# Mutating a nanobody against a DUF6968 domain-containing protein

The target was a DUF6968 domain-containing protein from Actinomadura.

Target sequence: MEVMATRRLTLEQRGGQSEVLVQLAQPQQDEHGDFVCLLEIAGLGEEHRYPSHGVDGIQALQLALKTASAVLDAHARQGATLRWNDETNLGFDS

Starting nanobody, numbered sequentially along the chain: QVQLQESGGGLVQAGGSLRLSCAASGNIRRINVIGWYRQAPGKEREFVAAIIGEDYTLYADSVKGRFTISRDNAKNTVYLQMNSLKPEDTAVYYCASNFGEYWGQGTQVTVSS

The predicted pose of the binder on its target:
Amino acid sequence: MEVMATRRLTLEQRGGQSEVLVQLAQPQQDEHGDFVCLLEIAGLGEEHRYPSHGVDGIQALQLALKTASAVLDAHARQGATLRWNDETNLGFDS
Amino acid sequence: QVQLQESGGGLVQAGGSLRLSCAASGNIRRINVIGWYRQAPGKEREFVAAIIGEDYTLYADSVKGRFTISRDNAKNTVYLQMNSLKPEDTAVYYCASNFGEYWGQGTQVTVSS
Repeated sequence: MEVMATRRLTLEQRGGQSEVLVQLAQPQQDEHGDFVCLLEIAGLGEEHRYPSHGVDGIQALQLALKTASAVLDAHARQGATLRWNDETNLGFDS
Repeated sequence: QVQLQESGGGLVQAGGSLRLSCAASGNIRRINVIGWYRQAPGKEREFVAAIIGEDYTLYADSVKGRFTISRDNAKNTVYLQMNSLKPEDTAVYYCASNFGEYWGQGTQVTVSS
């Protein structure tokens, strides 16, 4: 995976902190003419790996970012405390 | 280029069950997320459940523990199993792809007391 961008989050749990790593690959055109952006989220207790397909790299990237936000929000709603720059706004909204 | 067709709605008594289906066709390679939304009369459409990739599932708090989303990749179909139905679950249920890029036409679910 050719990583284009990375965001590091902290996950606060009973007894400590750990790192959550959100990584986006550079969108690449596939053999069908679609662009694919790979999303990887590590540190949530299991790995999350999702391709997002779009008509161009921007659409693929936008879908990958929406997917990241949805996964992180679901974990937060289940009681995880996730922070970016010491704030609970993780920077994927709006 | 993506078509979504819901089915399985109907009338059921409280405490009963229904299974909704969302069949996807067209350019299915572009579908990474399929979700269910619902809209009751006079209310805004709300999120119910989604499946991301093969098996990552998300649920609204109001349905967690009662509803289960699943997929059958051979049929390009996503299911919503709705158990322990309540009158408050009455709504038109919509299938949507990729957080709302494409929508189905909706299927009515009515839960009577």

All structures, and all verdicts on whether a mutation helped, hurt or preserved binding, were computed rather than measured.

Trial 1. N32S/Y56F raised predicted affinity, and this design became the reference. In CDR1, N32 had packed against target S52 and hydrogen-bonded to H53; serine bonded to the backbone of target P51 instead. In CDR2, F56 gave up the tyrosine's hydrogen bond to target H75, kept its packing on H48, Y50, V71 and H75, and added A74. That aromatic and aliphatic patch may suit a plain ring, but neither mutation could be credited alone.

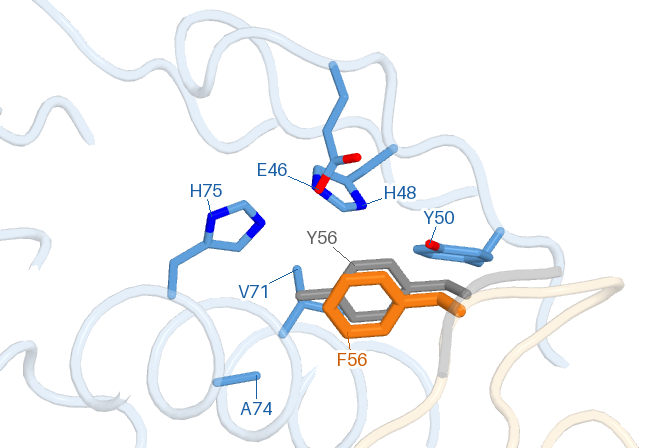
Y56F among target H48, Y50, V71, A74 and H75, with the old side chain gray, the new one orange and target residues blue. Throughout, dashed lines are the polar contacts of just the one model drawn; a bond that most other predictions lack is treated as absent in the text.

Trial 2. S32F/F56Y made the modelled interaction far weaker. The nanobody could no longer be placed reliably, so there were no new contacts to read. Since the starting design had accommodated Y56, the likelier cause was the bulky F32, whose side chain could not replace the serine's hydrogen bond to target P51.

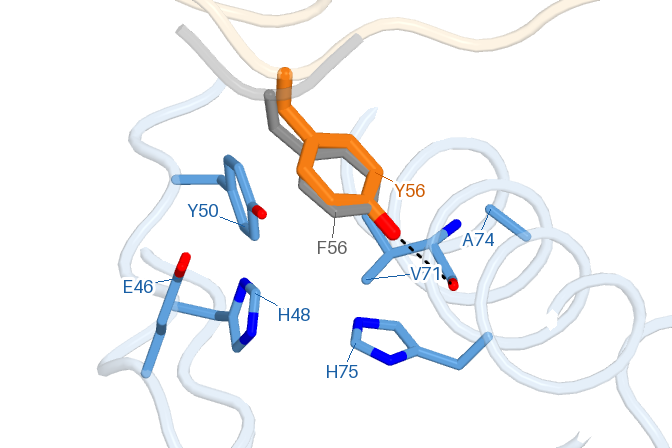
F56Y with target H48, Y50, V71 and H75.

Trial 3. N27Y left predicted affinity about the same and was not kept. The CDR1 asparagine had only grazed target D34, whereas tyrosine packed against it and formed a hydrogen bond. Binder R30 meanwhile shifted its packing from target D34 to H53, so one contact may simply have replaced another.

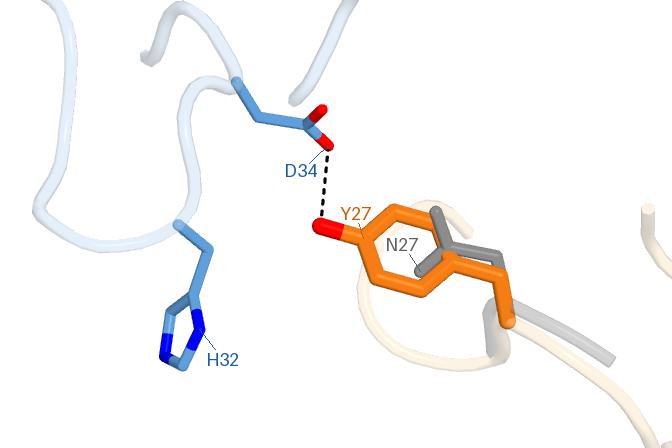
N27Y near target H32 and D34.

Trial 4. N27G/I52T was predicted to impair binding severely. Glycine lost the faint contact with target D34, and in CDR2 threonine held on to target Y50 but not T67. Despite some new packing elsewhere, binder R29 and S32 lost their hydrogen bonds to target H53 and P51. A smaller, more polar residue at 52 plausibly filled the site less well, though glycine could also have loosened CDR1.

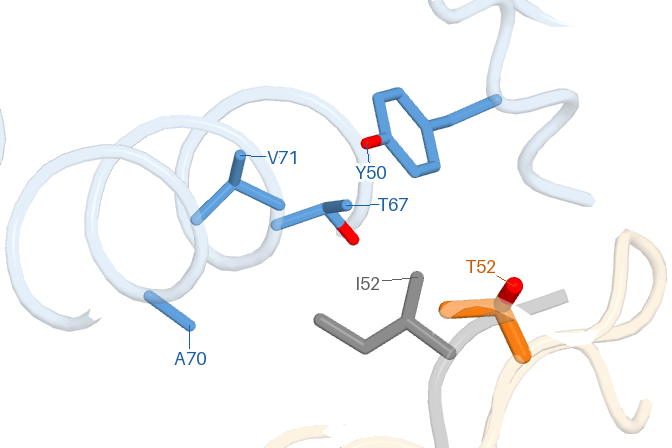
I52T with target Y50, T67, A70 and V71.

Trial 5. With V33I/F99W, predicted affinity was lower. Binder V33 had brushed target T67, and isoleucine packed on L63. In CDR3, tryptophan kept the phenylalanine's contacts with helical target residues L63, K66, T67 and A70, and added a hydrogen bond to T67. Further hydrogen bonds appeared elsewhere, so the contacts did not explain the loss.

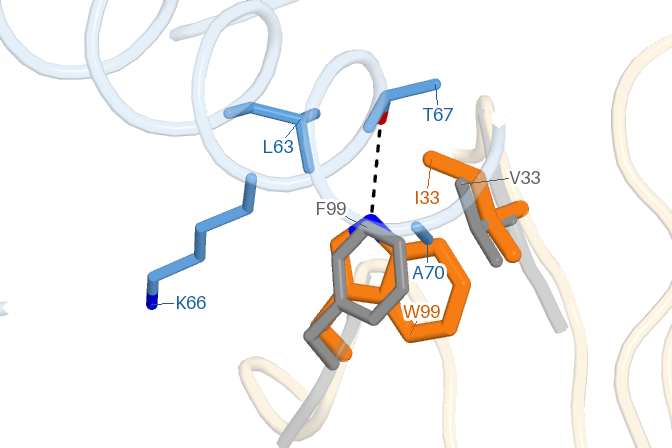
F99W and V33I with target L63, K66, T67 and A70.

Trial 6. I34M/L58I strengthened the modelled interaction, giving a new reference. Binder L58 had only skimmed target A70 and A74, but isoleucine packed against both, a sensible match for their small nonpolar side chains. The backbone of binder Y59 gained a hydrogen bond to target R77, although binder K64 came close to that like charge. Binder residue 34 made no persistent contact before or after, but an indirect contribution remained possible.

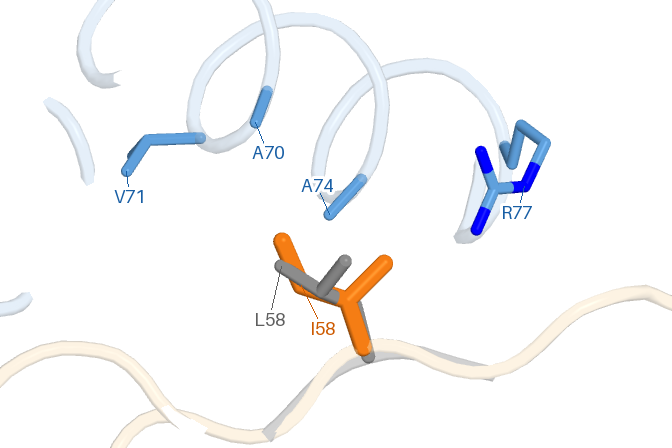
L58I with target A70, V71, A74 and R77.

Trial 7. The N27S/G53E variant was predicted to bind more weakly. Serine lost the marginal contact with target D34. In CDR2, G53 had barely reached target Y50, whereas glutamate packed on Y50 and P51. Placing a charge against those rings, or giving up glycine's backbone freedom, may have cost more than the packing returned.

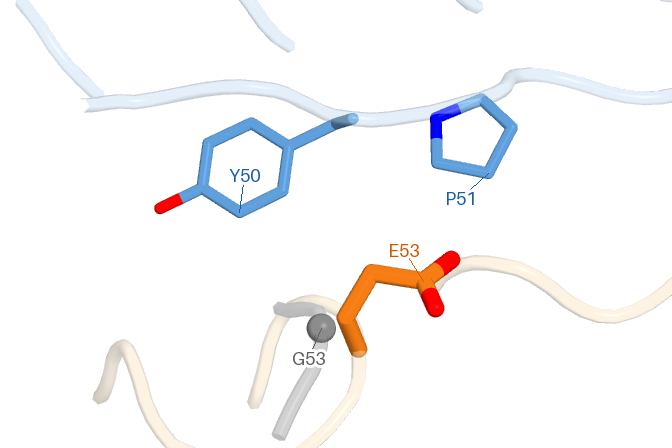
G53E beside target Y50 and P51.

Trial 8. R30N/G53A lowered predicted affinity. Binder R30 had packed against target D34 and formed a salt bridge with it; the shorter, neutral asparagine made only glancing contacts there. The hydrogen bonds from binder R29 to target H53 and from S32 to P51 also disappeared. Alanine, like glycine, hardly touched target Y50. Losing the charge pair seemed the simplest explanation, although A53 might have contributed.

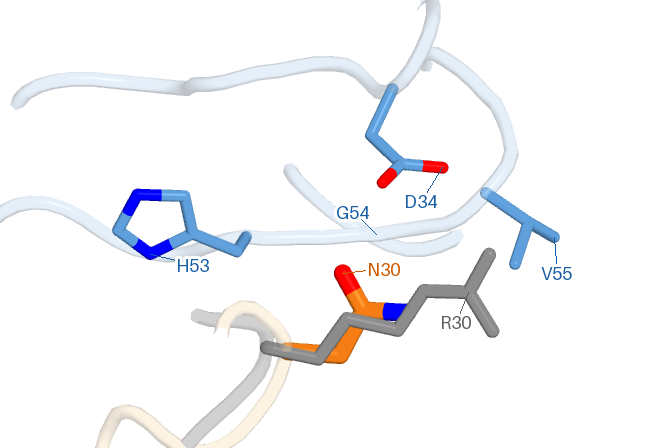
R30N near target D34, H53, G54 and V55.

Trial 9. E101Q made no appreciable difference to predicted affinity and was set aside. Glutamine packed on target Q59 just as the CDR3 glutamate had, suggesting that this contact did not need a negative charge.

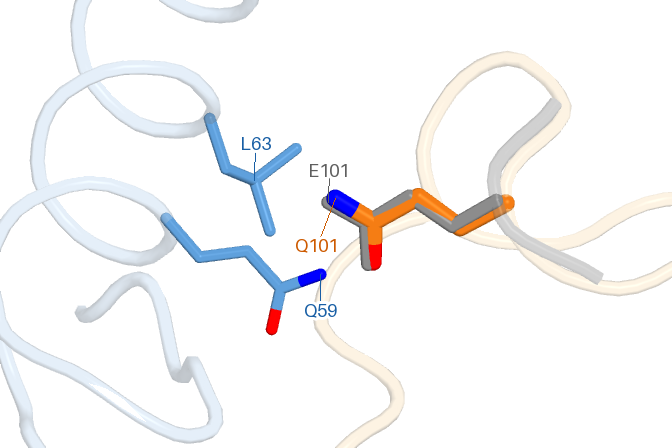
E101Q with target Q59 and L63.

Trial 10. R30S/S32F was predicted to bind far more weakly. Serine at 30 lost the salt bridge to target D34. Phenylalanine traded the hydrogen bonds from S32 to the target P51 and H53 backbone for packing on D34, H53, G54, V55 and L63. The nanobody shifted, gaining contacts elsewhere but losing the hold of its R29 on target H32 and H53. As in trial 2, a large ring at 32 seemed to fit the original arrangement poorly, though R30S confounded the comparison.

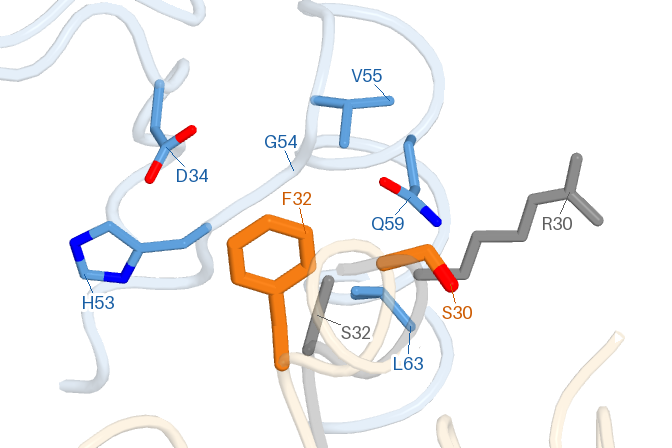
S32F and R30S with target D34, H53, V55 and L63, the old binder laid onto the new pose.

Trial 11. After F99Y the modelled interaction was about as strong as before, and F99 stayed. Tyrosine hydrogen-bonded to target T67 and still packed on K66 and T67, but lost L63 and A70. With hydrogen bonds also gained and lost elsewhere, the polar gain may have merely offset the nonpolar loss.

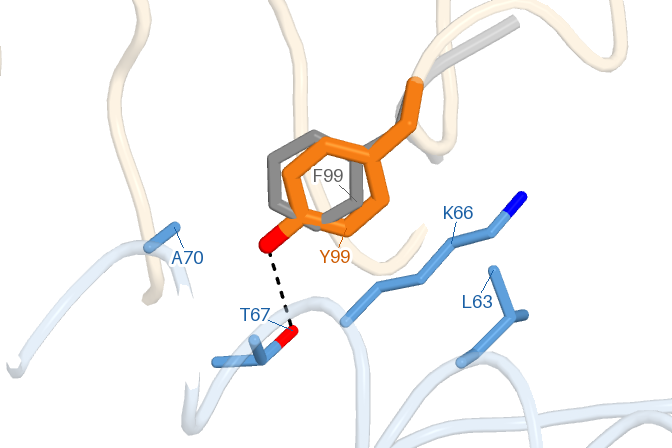
F99Y against target L63, K66, T67 and A70.

Trial 12. R29K/F56L weakened the modelled interaction. Lysine preserved the backbone hydrogen bond to target H53 and bonded to H32, on which arginine had packed. Leucine kept target V71, A74 and H75 but no longer reached H48, and binder S32 lost its bond to H53. A ring at 56 may span this patch better, but the two mutations were not separated.

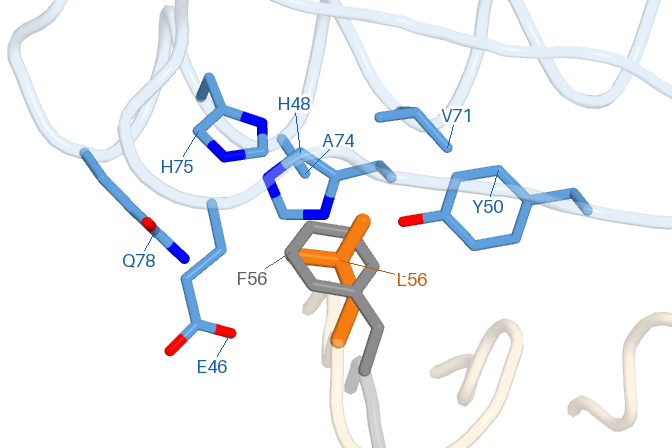
F56L with target H48, V71, A74 and H75.

Trial 13. Y59F had essentially no effect on predicted affinity, so the reference stood. This CDR2 residue hydrogen-bonded to target R77 through its backbone in both designs, which probably made the hydroxyl dispensable.

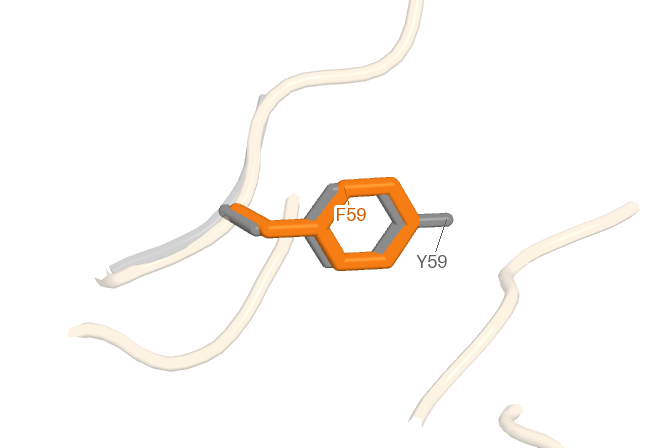
Y59F, with no target residue close enough to be drawn.

Trial 14. With E101L, predicted affinity held roughly level, and the mutation was not retained. Leucine made only slight contact with target Q59, where glutamate had packed. Together with trial 9, this suggested that binder position 101 contributed little.

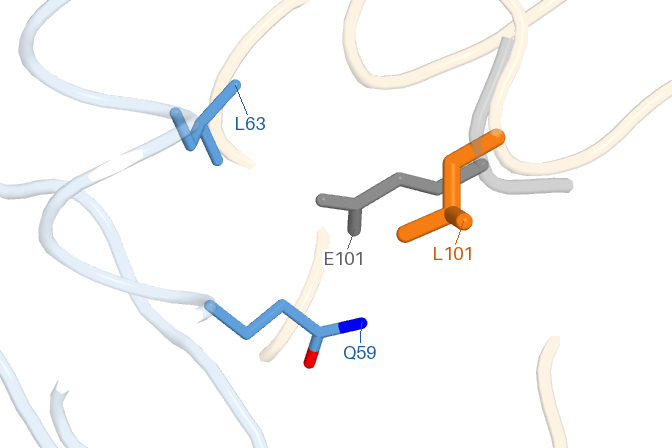
E101L near target Q59 and L63.

Trial 15. S32D was predicted to improve binding and became the reference. Serine had hydrogen-bonded to the backbone of target P51 and H53. Aspartate let go of P51 but bonded to both the backbone and the side chain of H53, and packed on S52, H53 and L63. As the only mutation, it accounted for the gain, probably because a short carboxylate could accept hydrogen bonds from both parts of the histidine.

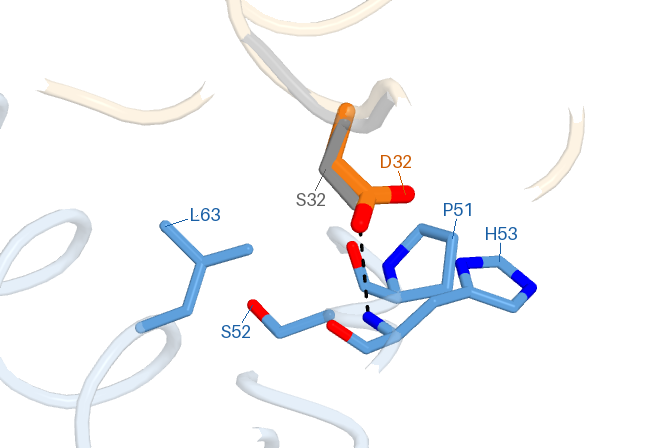
S32D with target P51, S52, H53 and L63.

Trial 16. R30P/D32S gave a lower predicted affinity. Proline still packed on target H53 but lost the salt bridge and packing with D34. Serine lost the aspartate's hydrogen bonds and only grazed target P51, S52 and L63, while binder R29 came off target H32. Undoing trial 15 probably explained part of the decline, and removing R30 may have added to it.

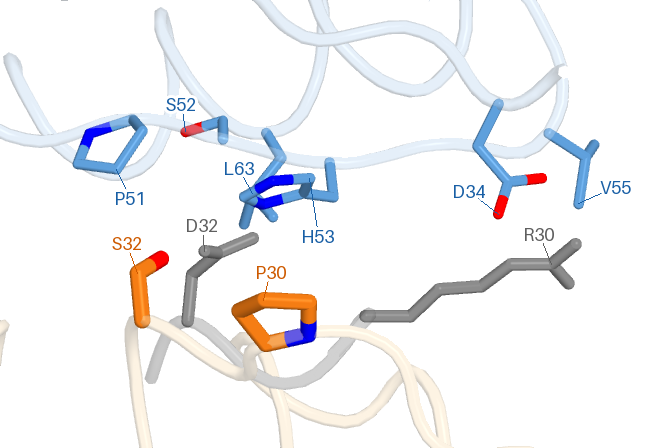
D32S and R30P with target D34, S52, H53 and L63.

Trial 17. F56W left the modelled interaction essentially unchanged and was not carried forward. Tryptophan kept the packing on target H48, V71 and A74, extended it to E46 and H75, and hydrogen-bonded to E46. The site evidently had room for a larger ring, but the extra contacts brought no clear benefit.

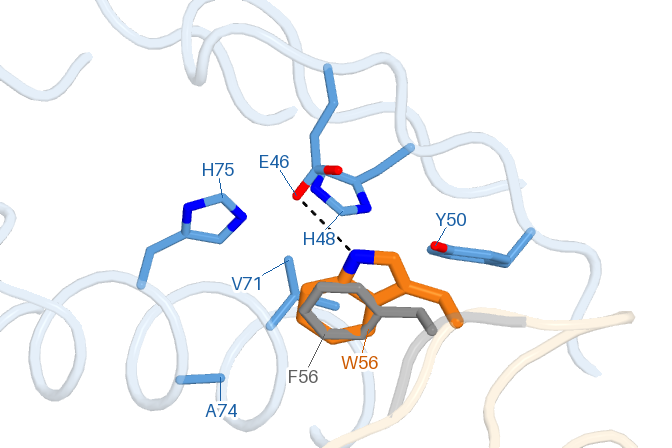
F56W among target E46, H48, V71, A74 and H75.

Trial 18. D32E/Y59F was predicted to impair binding. Glutamate packed on target Y50 and lost the aspartate's contacts with S52, H53 and L63, including the hydrogen bonds. F59 retained only a fleeting contact with target R77 in place of the backbone bond. Because Y59F had been neutral in trial 13, the likelier cause was glutamate's extra methylene misplacing the carboxylate.

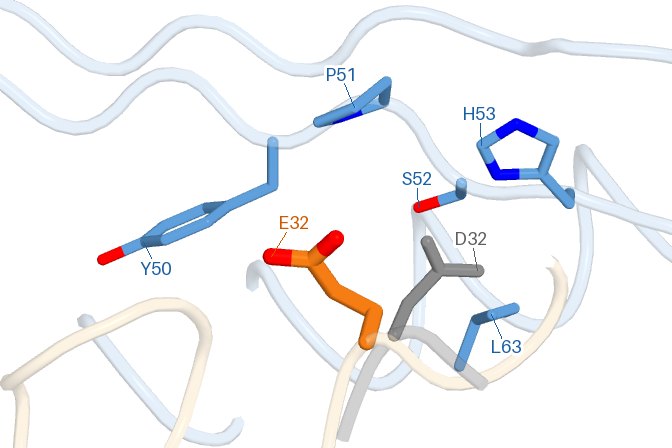
D32E with target Y50, S52, H53 and L63.

The best design came from trial 15 and carried N32D/I34M/Y56F/L58I. Its interface was modelled with confidence, and it was predicted to bind far more tightly than the starting nanobody.

Final sequence: QVQLQESGGGLVQAGGSLRLSCAASGNIRRIDVMGWYRQAPGKEREFVAAIIGEDFTIYADSVKGRFTISRDNAKNTVYLQMNSLKPEDTAVYYCASNFGEYWGQGTQVTVSS

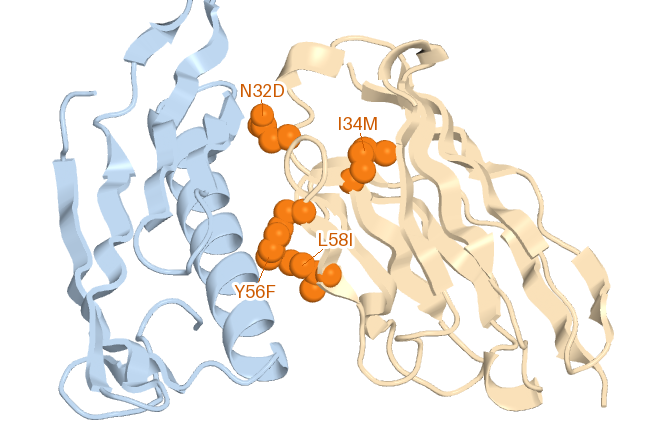
The final complex, with the target pale blue, the binder pale orange and side chains that differ from the start as orange spheres.

Along the target's strands, the predictions favored precisely placed polar groups from CDR1: aspartate at 32 for target H53, arginine at 30 to pair with D34, and R29 packing on H32 while its backbone bonded to H53. Across the target's helical surface and the neighboring strand, they favored nonpolar packing: I52 on Y50 and T67, phenylalanine or tryptophan at 56 on H48, V71 and A74, I58 on A70 and A74, and F99 on L63, K66, T67 and A70. Binder N98 also packed on target L63, while the Y59 backbone and a salt bridge from framework D61 held target R77.

The predictions argued against phenylalanine or glutamate at binder position 32, removing R30, shrinking I52 or F56, and replacing G53, although all of that evidence came from paired mutations. Binder positions 59 and 101 tolerated the single substitutions tried, and extra hydrogen bonds from 27, 56 or 99 did not by themselves raise predicted affinity.